Engineer: The target is V-type ATP synthase subunit F from Bacillota: MKMFLISDNNDTKTGLRLAGIEGVVAHKREEVMSALTNALNDRDIGIILLTEKLMDLVYEEVMNIKLRRDYPLIVEIPDRHGTMRDTDKITKYIREAIGLKI

The starting nanobody, numbered sequentially along its chain, is: EVQLVESGGGLVQPGGSLTLSCAASGFTFSSYDMAWYRQAPGKKRELVAGISRYGSTYYMDSVKGRFTISRDNAKNSVYLQMNSLRAEDTAVYYCAAMRSANLRVLYWGQGTLVTVSS

In silico complex, binder last:
Amino acid sequence: MKMFLISDNNDTKTGLRLAGIEGVVAHKREEVMSALTNALNDRDIGIILLTEKLMDLVYEEVMNIKLRRDYPLIVEIPDRHGTMRDTDKITKYIREAIGLKI
Amino acid sequence: EVQLVESGGGLVQPGGSLTLSCAASGFTFSSYDMAWYRQAPGKKRELVAGISRYGSTYYMDSVKGRFTISRDNAKNSVYLQMNSLRAEDTAVYYCAAMRSANLRVLYWGQGTLVTVSS
Repeated sequence: MKMFLISDNNDTKTGLRLAGIEGVVAHKREEVMSALTNALNDRDIGIILLTEKLMDLVYEEVMNIKLRRDYPLIVEIPDRHGTMRDTDKITKYIREAIGLKI
Repeated sequence: EVQLVESGGGLVQPGGSLTLSCAASGFTFSSYDMAWYRQAPGKKRELVAGISRYGSTYYMDSVKGRFTISRDNAKNSVYLQMNSLRAEDTAVYYCAAMRSANLRVLYWGQGTLVTVSS
């Protein structure tokens, strides 16, 4: 199972890349939707991570995906008003968000 | 103790309007996504509308343009404005609190009955 990040900023992408998580940077709704569609078509991706700003930007589409699919899981990365630069902290957050204990 | 208390249900004619309210207590309301679900007799409970903690909204296709979800974090309340009501909207409506956008409901209300009939 593979994770994939769609981020509104390079800092989060770089931080998660250090934890072994690949990703892209997107800013506009169209870019986010394209990245999301590509990730949904990748059978190896079991978890899609979206930064808070992007989750809010495409909230309706994310809800539609969750209603139609059990997988991949779509998880919000909190990045408003703060940077999650600590890779151990980011990884712990993701595990808790998907229901895995540390 | 967490409580979600719905109100505003009742009997209304087709084409009419109704406003549902849900008062929340016992948790940090502003940190939760909120939703309205409904369940008609003999049917599965279904998501009607959702509102994120940031105010972004979702609606099921059959209610788009007719229903509006809103929240007031100062009053710990979520609302569902239902316009142009139809017989198929008849159901028990439930307020729900969700921790994230993954459709995992943590708390349910008791429900309020909406009946749309001539």

Analyst: All structures and binding outcomes here are computed by a model, not measured.

Engineer: What does Tyr58Trp do in the binder's CDR2?

Analyst: Predicted binding is stronger, and Trp58 enters the working design. Tyrosine rests against the target's helical residues Tyr59, Glu60, Met63 and Leu67. Tryptophan keeps the packing on Glu60, Met63 and Leu67 and adds a hydrogen bond to target Asn64. Its larger ring probably suits this spot by covering nonpolar surface while offering a hydrogen bond donor.

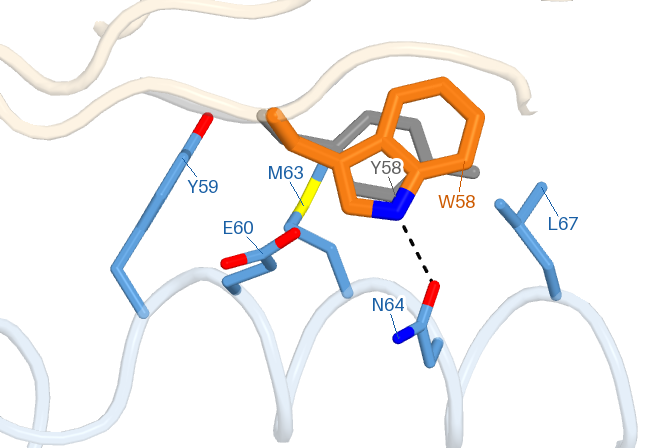
Tyr58Trp, with the old side chain gray, the new one orange, and target Tyr59, Glu60, Met63, Asn64 and Leu67 blue. These views use one predicted model apiece and draw its polar contacts as dashes; the text counts only contacts that most of the models share.

Engineer: What about Gly50Ser + Tyr54Arg + Ser100Pro?

Analyst: The combination is expected to help, and all three edits are kept. In CDR2, Ser50 hydrogen bonds to target Tyr59, which glycine only grazes. Arg54 trades tyrosine's hydrogen bond to target Glu52 for one to its backbone and forms salt bridges with Glu52, Asp56 and Glu76. In CDR3, Pro100 settles against target Glu76. Binder Ser52 and Ser56 each lose a hydrogen bond to Asp56, and no single edit can be credited with the net gain.

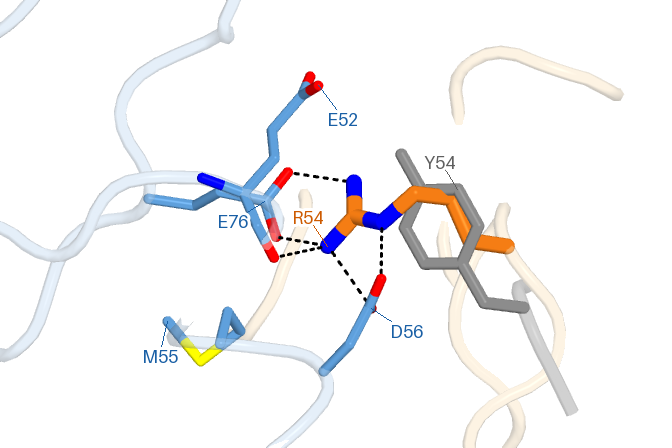
Tyr54Arg beside target Glu52, Met55, Asp56 and Glu76.

Engineer: And Ser50Tyr + Leu103Gln?

Analyst: Predicted binding is far weaker, so neither is kept. Tyr50 reaches target Met63 but gives up the hydrogen bond to Tyr59. In CDR3, Leu103 lies across target Met63, Lys66 and Leu67, whereas polar glutamine retains only Lys66. Either the lost bond or the lost hydrophobic cover could be responsible.

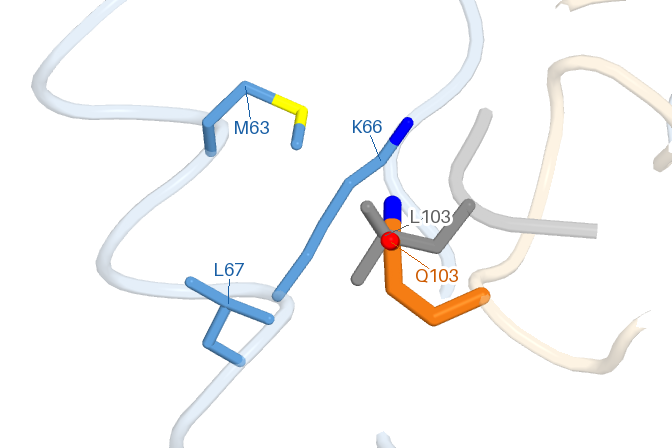
Leu103Gln with target Met63, Lys66 and Leu67.

Engineer: How does Ser50Gly + Trp58Ile + Pro100Ala fare?

Analyst: It is inferior by the score, and the working design stands. Gly50 cannot make serine's bond to target Tyr59, Ile58 keeps only Met63 from tryptophan's broad footprint, and Ala100 hardly reaches Glu76. Each side chain shrinks, so the cost may be shared.

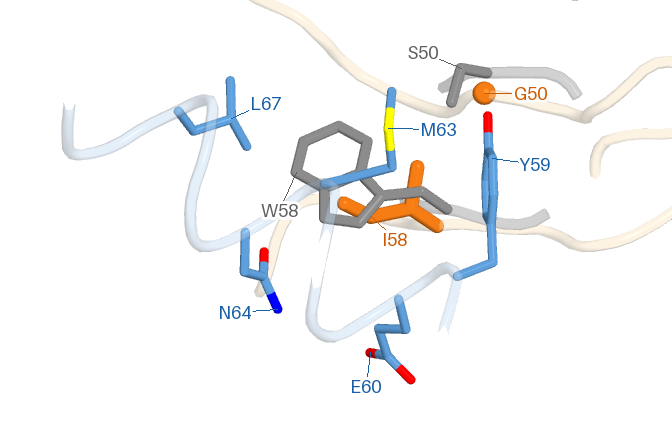
Trp58Ile and Ser50Gly with target Tyr59, Glu60, Met63, Asn64 and Leu67.

Engineer: What comes of Asp33Asn + Arg54Tyr?

Analyst: The pair is predicted to stabilize the complex and joins the working design. Tyr54 gives up arginine's salt bridges and simply packs against target Asp56. However, binder Ser52 and Ser56 regain their bonds to Asp56, and binder Ala101 swaps a bond to target Lys66 for a backbone-to-backbone bond with Glu76. Position 33 in CDR1 only brushes target Tyr59 either way, though removing a negative charge near an acidic surface may help. This round does not separate the two effects.

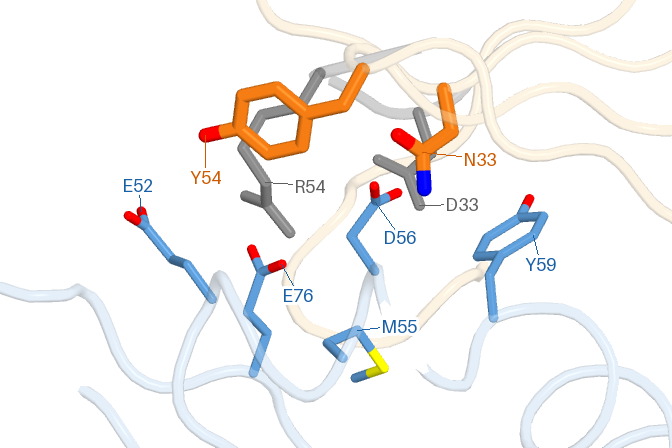
Arg54Tyr and Asp33Asn with target Glu52, Met55, Asp56, Tyr59 and Glu76.

Engineer: What happens with Ser52Arg + Pro100Ser?

Analyst: It is expected to hurt badly and is dropped. Arg52 replaces serine's hydrogen bond to target Asp56 with salt bridges to Asp56 and Glu76, but the binder shifts. Its Arg53 loses Glu76 and its framework Leu47 leaves target Leu67. Arginine may be too long for this site, and Ser100, which like proline makes only glancing contact, may loosen CDR3.

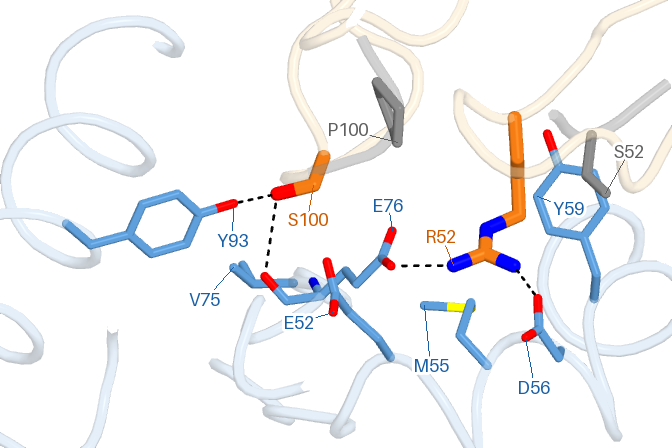
Ser52Arg and Pro100Ser with target Glu52, Met55, Asp56, Tyr59, Val75, Glu76 and Tyr93.

Engineer: And Ser52Arg + Trp58Lys + Ala101Lys?

Analyst: That set is far inferior by the score and is discarded. It replaces residues that hydrogen bond to target Asp56, Asn64 and Glu76 with long, positive ones. The binder cannot be placed reliably, so there are no new contacts to explain the result.

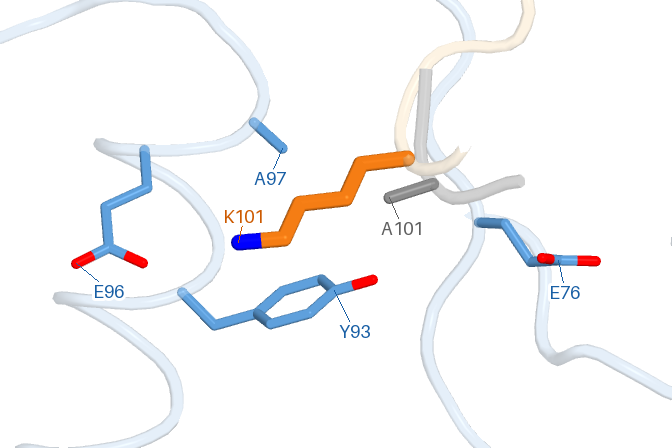
Ala101Lys with target Glu76, Tyr93, Glu96 and Ala97.

Engineer: What does Ser52Asn + Trp58Ala + Leu106Gln do?

Analyst: Predicted binding is about the same, so the working design stays. Asn52 preserves serine's contacts with target Asp56 and Tyr59, and position 106 in CDR3 has no lasting contact either way. Ala58 loses target Asn64 and Leu67 but sits against Tyr59, Glu60 and Met63. New contacts, including binder Met98 against target Met63, may compensate for the missing ring.

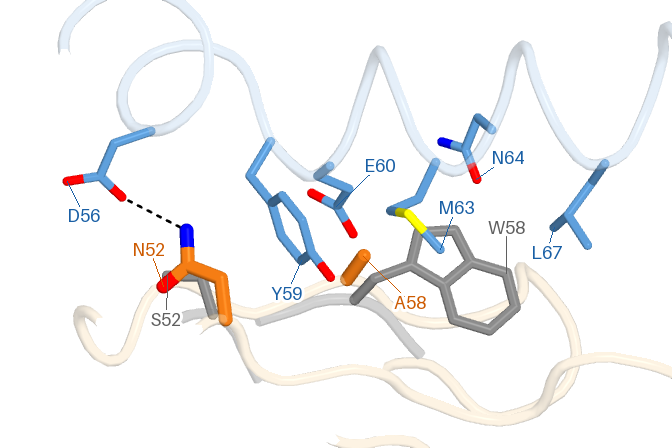
Trp58Ala and Ser52Asn with target Asp56, Tyr59, Glu60, Met63, Asn64 and Leu67.

Engineer: How about Ser56Leu in CDR2?

Analyst: It is predicted to destabilize the complex greatly and is not kept. Ser56 hydrogen bonds to both the side chain and backbone of target Asp56. Leucine offers only packing, against Met55, Asp56 and Tyr59. The binder moves, and its Ser50 and Ser52 lose their hydrogen bonds too, suggesting that this small hydroxyl helps seat the whole loop.

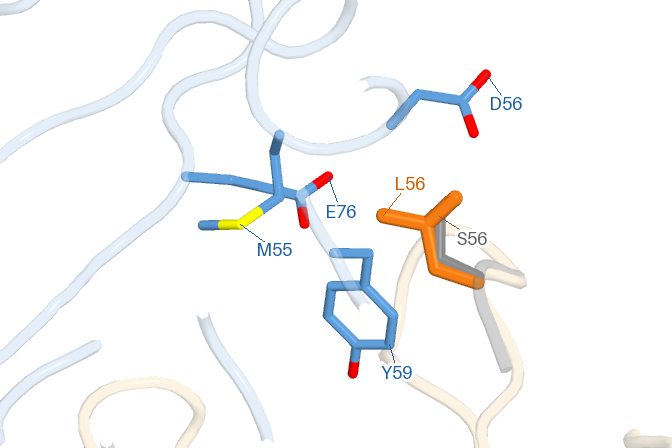
Ser56Leu with target Met55, Asp56, Tyr59 and Glu76, the old binder overlaid on the new pose.

Engineer: And Ser50Leu + Ser56Pro?

Analyst: Predicted binding is much weaker, so both serines stay. Leu50 merely skims target Tyr59 and Met63, while Pro56 touches Tyr59 without bonding to Asp56. Neither side chain can replace a hydroxyl's hydrogen bonds, which may be why the binder shifts and its Ser52 also lets go of Asp56.

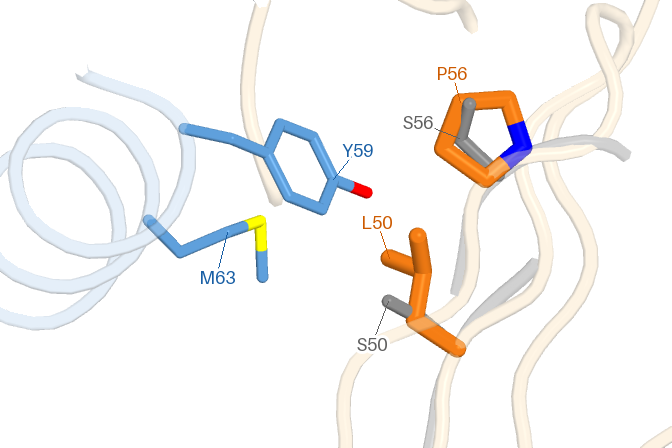
Ser56Pro and Ser50Leu with target Tyr59 and Met63, the old binder overlaid on the new pose.

Engineer: What is the outcome of Tyr54Arg + Pro100Ser?

Analyst: By the score it is far inferior, and it is set aside. Arg54 forms salt bridges with target Glu52 and Asp56, but binder Ser52 and Ser56 each lose a bond to Asp56, as in the earlier round introducing Arg54. Ser100 makes only faint contact, and binder Ala101 loses its backbone bond to target Glu76. Since Arg54 also appears in a favorable set with Pro100, losing proline's rigidity may contribute, though that is not isolated.

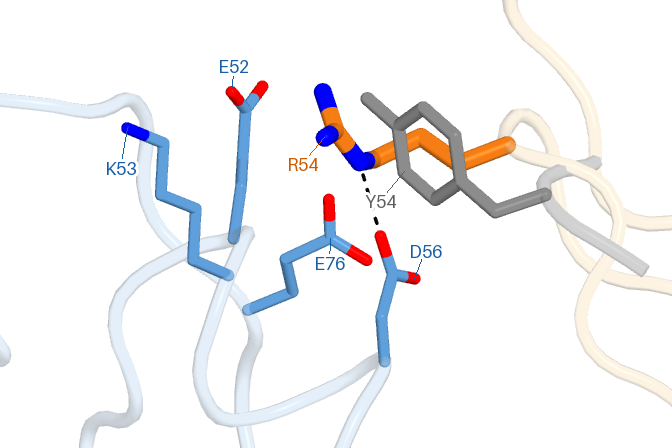
Tyr54Arg with target Glu52, Lys53, Asp56 and Glu76.

Engineer: What about Ser52Thr?

Analyst: It is expected to make little difference, and Ser52 remains. Threonine keeps the hydrogen bond to target Asp56 and the packing against Tyr59. Together with the asparagine result, this suggests that the site accepts compact polar side chains.

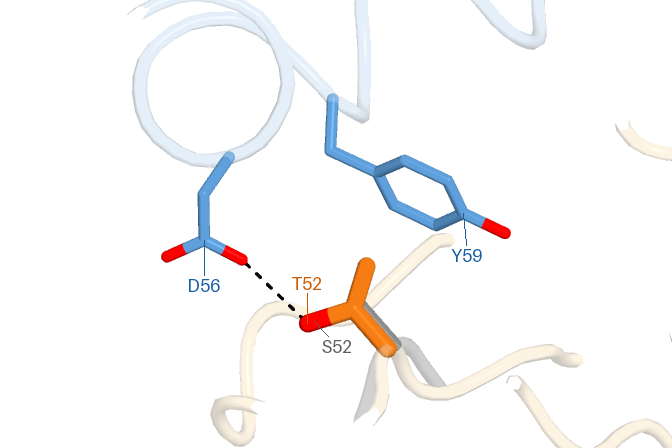
Ser52Thr beside target Asp56 and Tyr59.

Engineer: How does Arg53Glu + Ser56His do?

Analyst: The pair is predicted to destabilize the complex severely and is dropped. Arg53 in CDR2 pairs with target Glu52 and Glu76, whereas glutamate, which they should repel, bonds to target Tyr93. His56 hydrogen bonds to Asp56 and Glu76, but the binder moves and its Ser50 and Ser52 bonds break. Charge reversal and added bulk are both plausible causes.

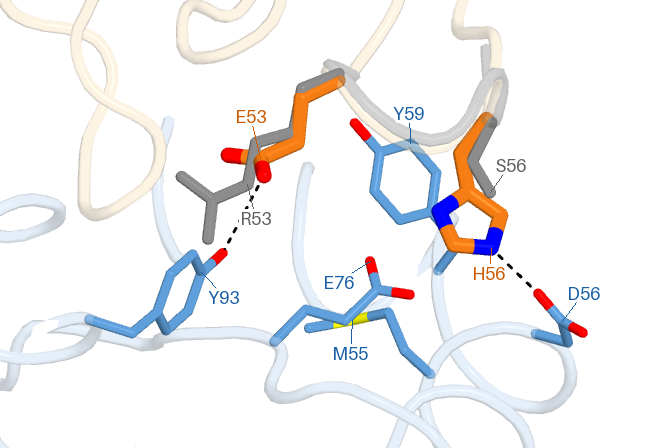
Ser56His and Arg53Glu with target Met55, Asp56, Tyr59, Glu76 and Tyr93, the old binder overlaid on the new pose.

Engineer: And Ser50Asn?

Analyst: Predicted binding is weaker, so Ser50 stays. Asparagine still bonds to target Tyr59 and adds packing against Met63. Yet the binder shifts, separating its Leu47 from target Leu67, its Ser52 from Asp56 and its Arg53 from Glu52. Even modest extra bulk here seems to unseat other contacts.

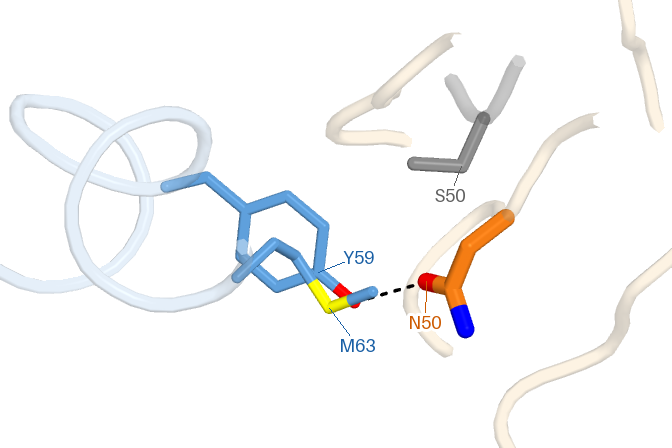
Ser50Asn beside target Tyr59 and Met63.

Engineer: What does Asn33Ser + Ile51Glu + Arg53Leu do?

Analyst: It is expected to hurt greatly, and none of it is kept. Leu53 loses the salt bridges to target Glu52 and Glu76 and finds no stable partner. Ser33 loses a faint touch on target Tyr59, which position 51 only grazes before and after. The pose changes, plausibly from the lost charge pairing, although Glu51 could also disturb CDR2's own packing.

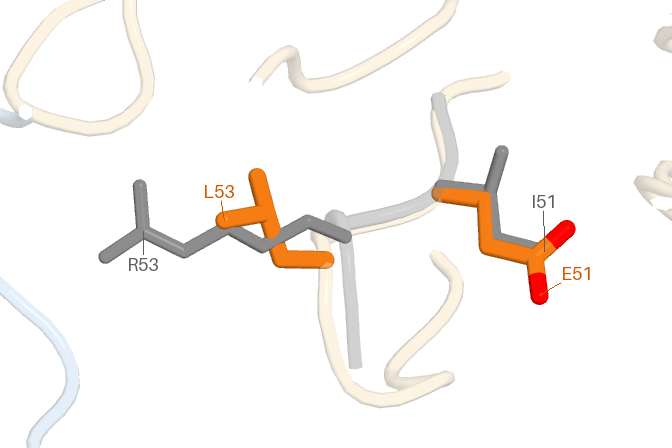
Arg53Leu and Ile51Glu, the old binder overlaid on the new pose, with no target residue near enough to draw.

Engineer: How about Asn102Tyr in CDR3?

Analyst: It is inferior by the score, and Asn102 remains. Both residues lie against target Ala97, but tyrosine loses the hydrogen bond to that residue's backbone, while its own backbone bonds to target Lys66. The short amide probably fits this spot better.

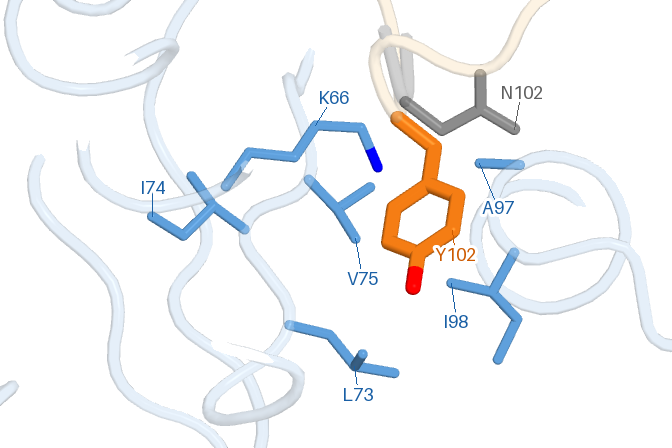
Asn102Tyr with target Lys66, Leu73, Ile74, Val75, Ala97 and Ile98.

Engineer: And Arg53Lys + Trp58Tyr?

Analyst: Predicted binding is essentially unchanged, and the working design stands. Lys53 keeps the salt bridges to target Glu52 and Glu76. Tyr58 keeps the packing on Glu60, Met63 and Leu67 but lacks the Asn64 bond. Since tryptophan is favored when compared alone, lysine or new contacts, such as binder Tyr54 bonding to Glu52, may offset that loss.

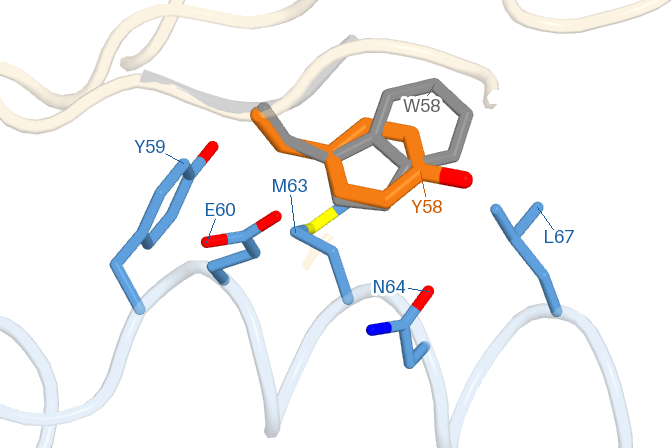
Trp58Tyr with target Tyr59, Glu60, Met63, Asn64 and Leu67.

Engineer: Which design is best overall?

Analyst: It carries Asp33Asn + Gly50Ser + Tyr58Trp + Ser100Pro, and its predicted binding is far stronger than the starting design's. Its sequence is: EVQLVESGGGLVQPGGSLTLSCAASGFTFSSYNMAWYRQAPGKKRELVASISRYGSTWYMDSVKGRFTISRDNAKNSVYLQMNSLRAEDTAVYYCAAMRPANLRVLYWGQGTLVTVSS

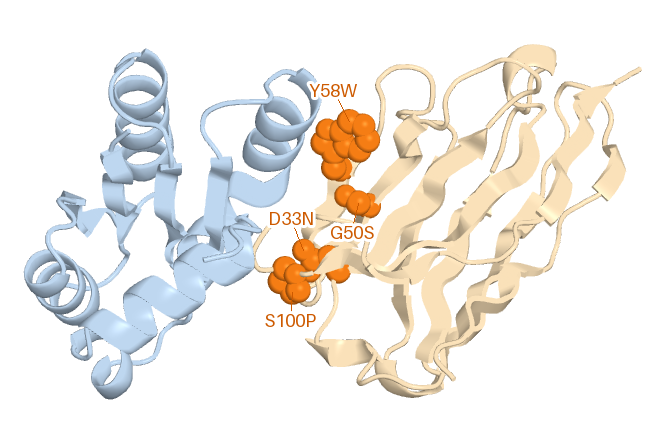
The final complex, with the target pale blue, the binder pale orange and side chains that differ from the start as orange spheres.

Engineer: What does this target want from a binder?

Analyst: The predictions favor small polar side chains in CDR2: Ser50 bonding to target Tyr59, Ser56 bonding to Asp56, and serine, threonine or possibly asparagine at 52. They also favor a positive residue at 53, arginine or apparently lysine, to pair with target Glu52 and Glu76.

Around target Met63 and Leu67, they favor nonpolar cover from binder Leu47, Trp58 and Leu103, although some combinations tolerate a smaller residue at 58. Framework Lys64 adds a salt bridge to target Glu60. In CDR3, Ala101, Asn102 and Arg104 bond to the target backbone at Glu76, Ala97 and Ile98. Binder Pro100 and Asn33 belong to favorable sets, but neither is tested alone.

The predictions argue against bulk at binder positions 50 and 56 and tyrosine at 102. From combined edits, they also disfavor arginine at 52, serine in place of Pro100, glutamine at 103 and loss of the positive charge at 53. Extra salt bridges appear to be no sure gain when they displace the serines' hydrogen bonds.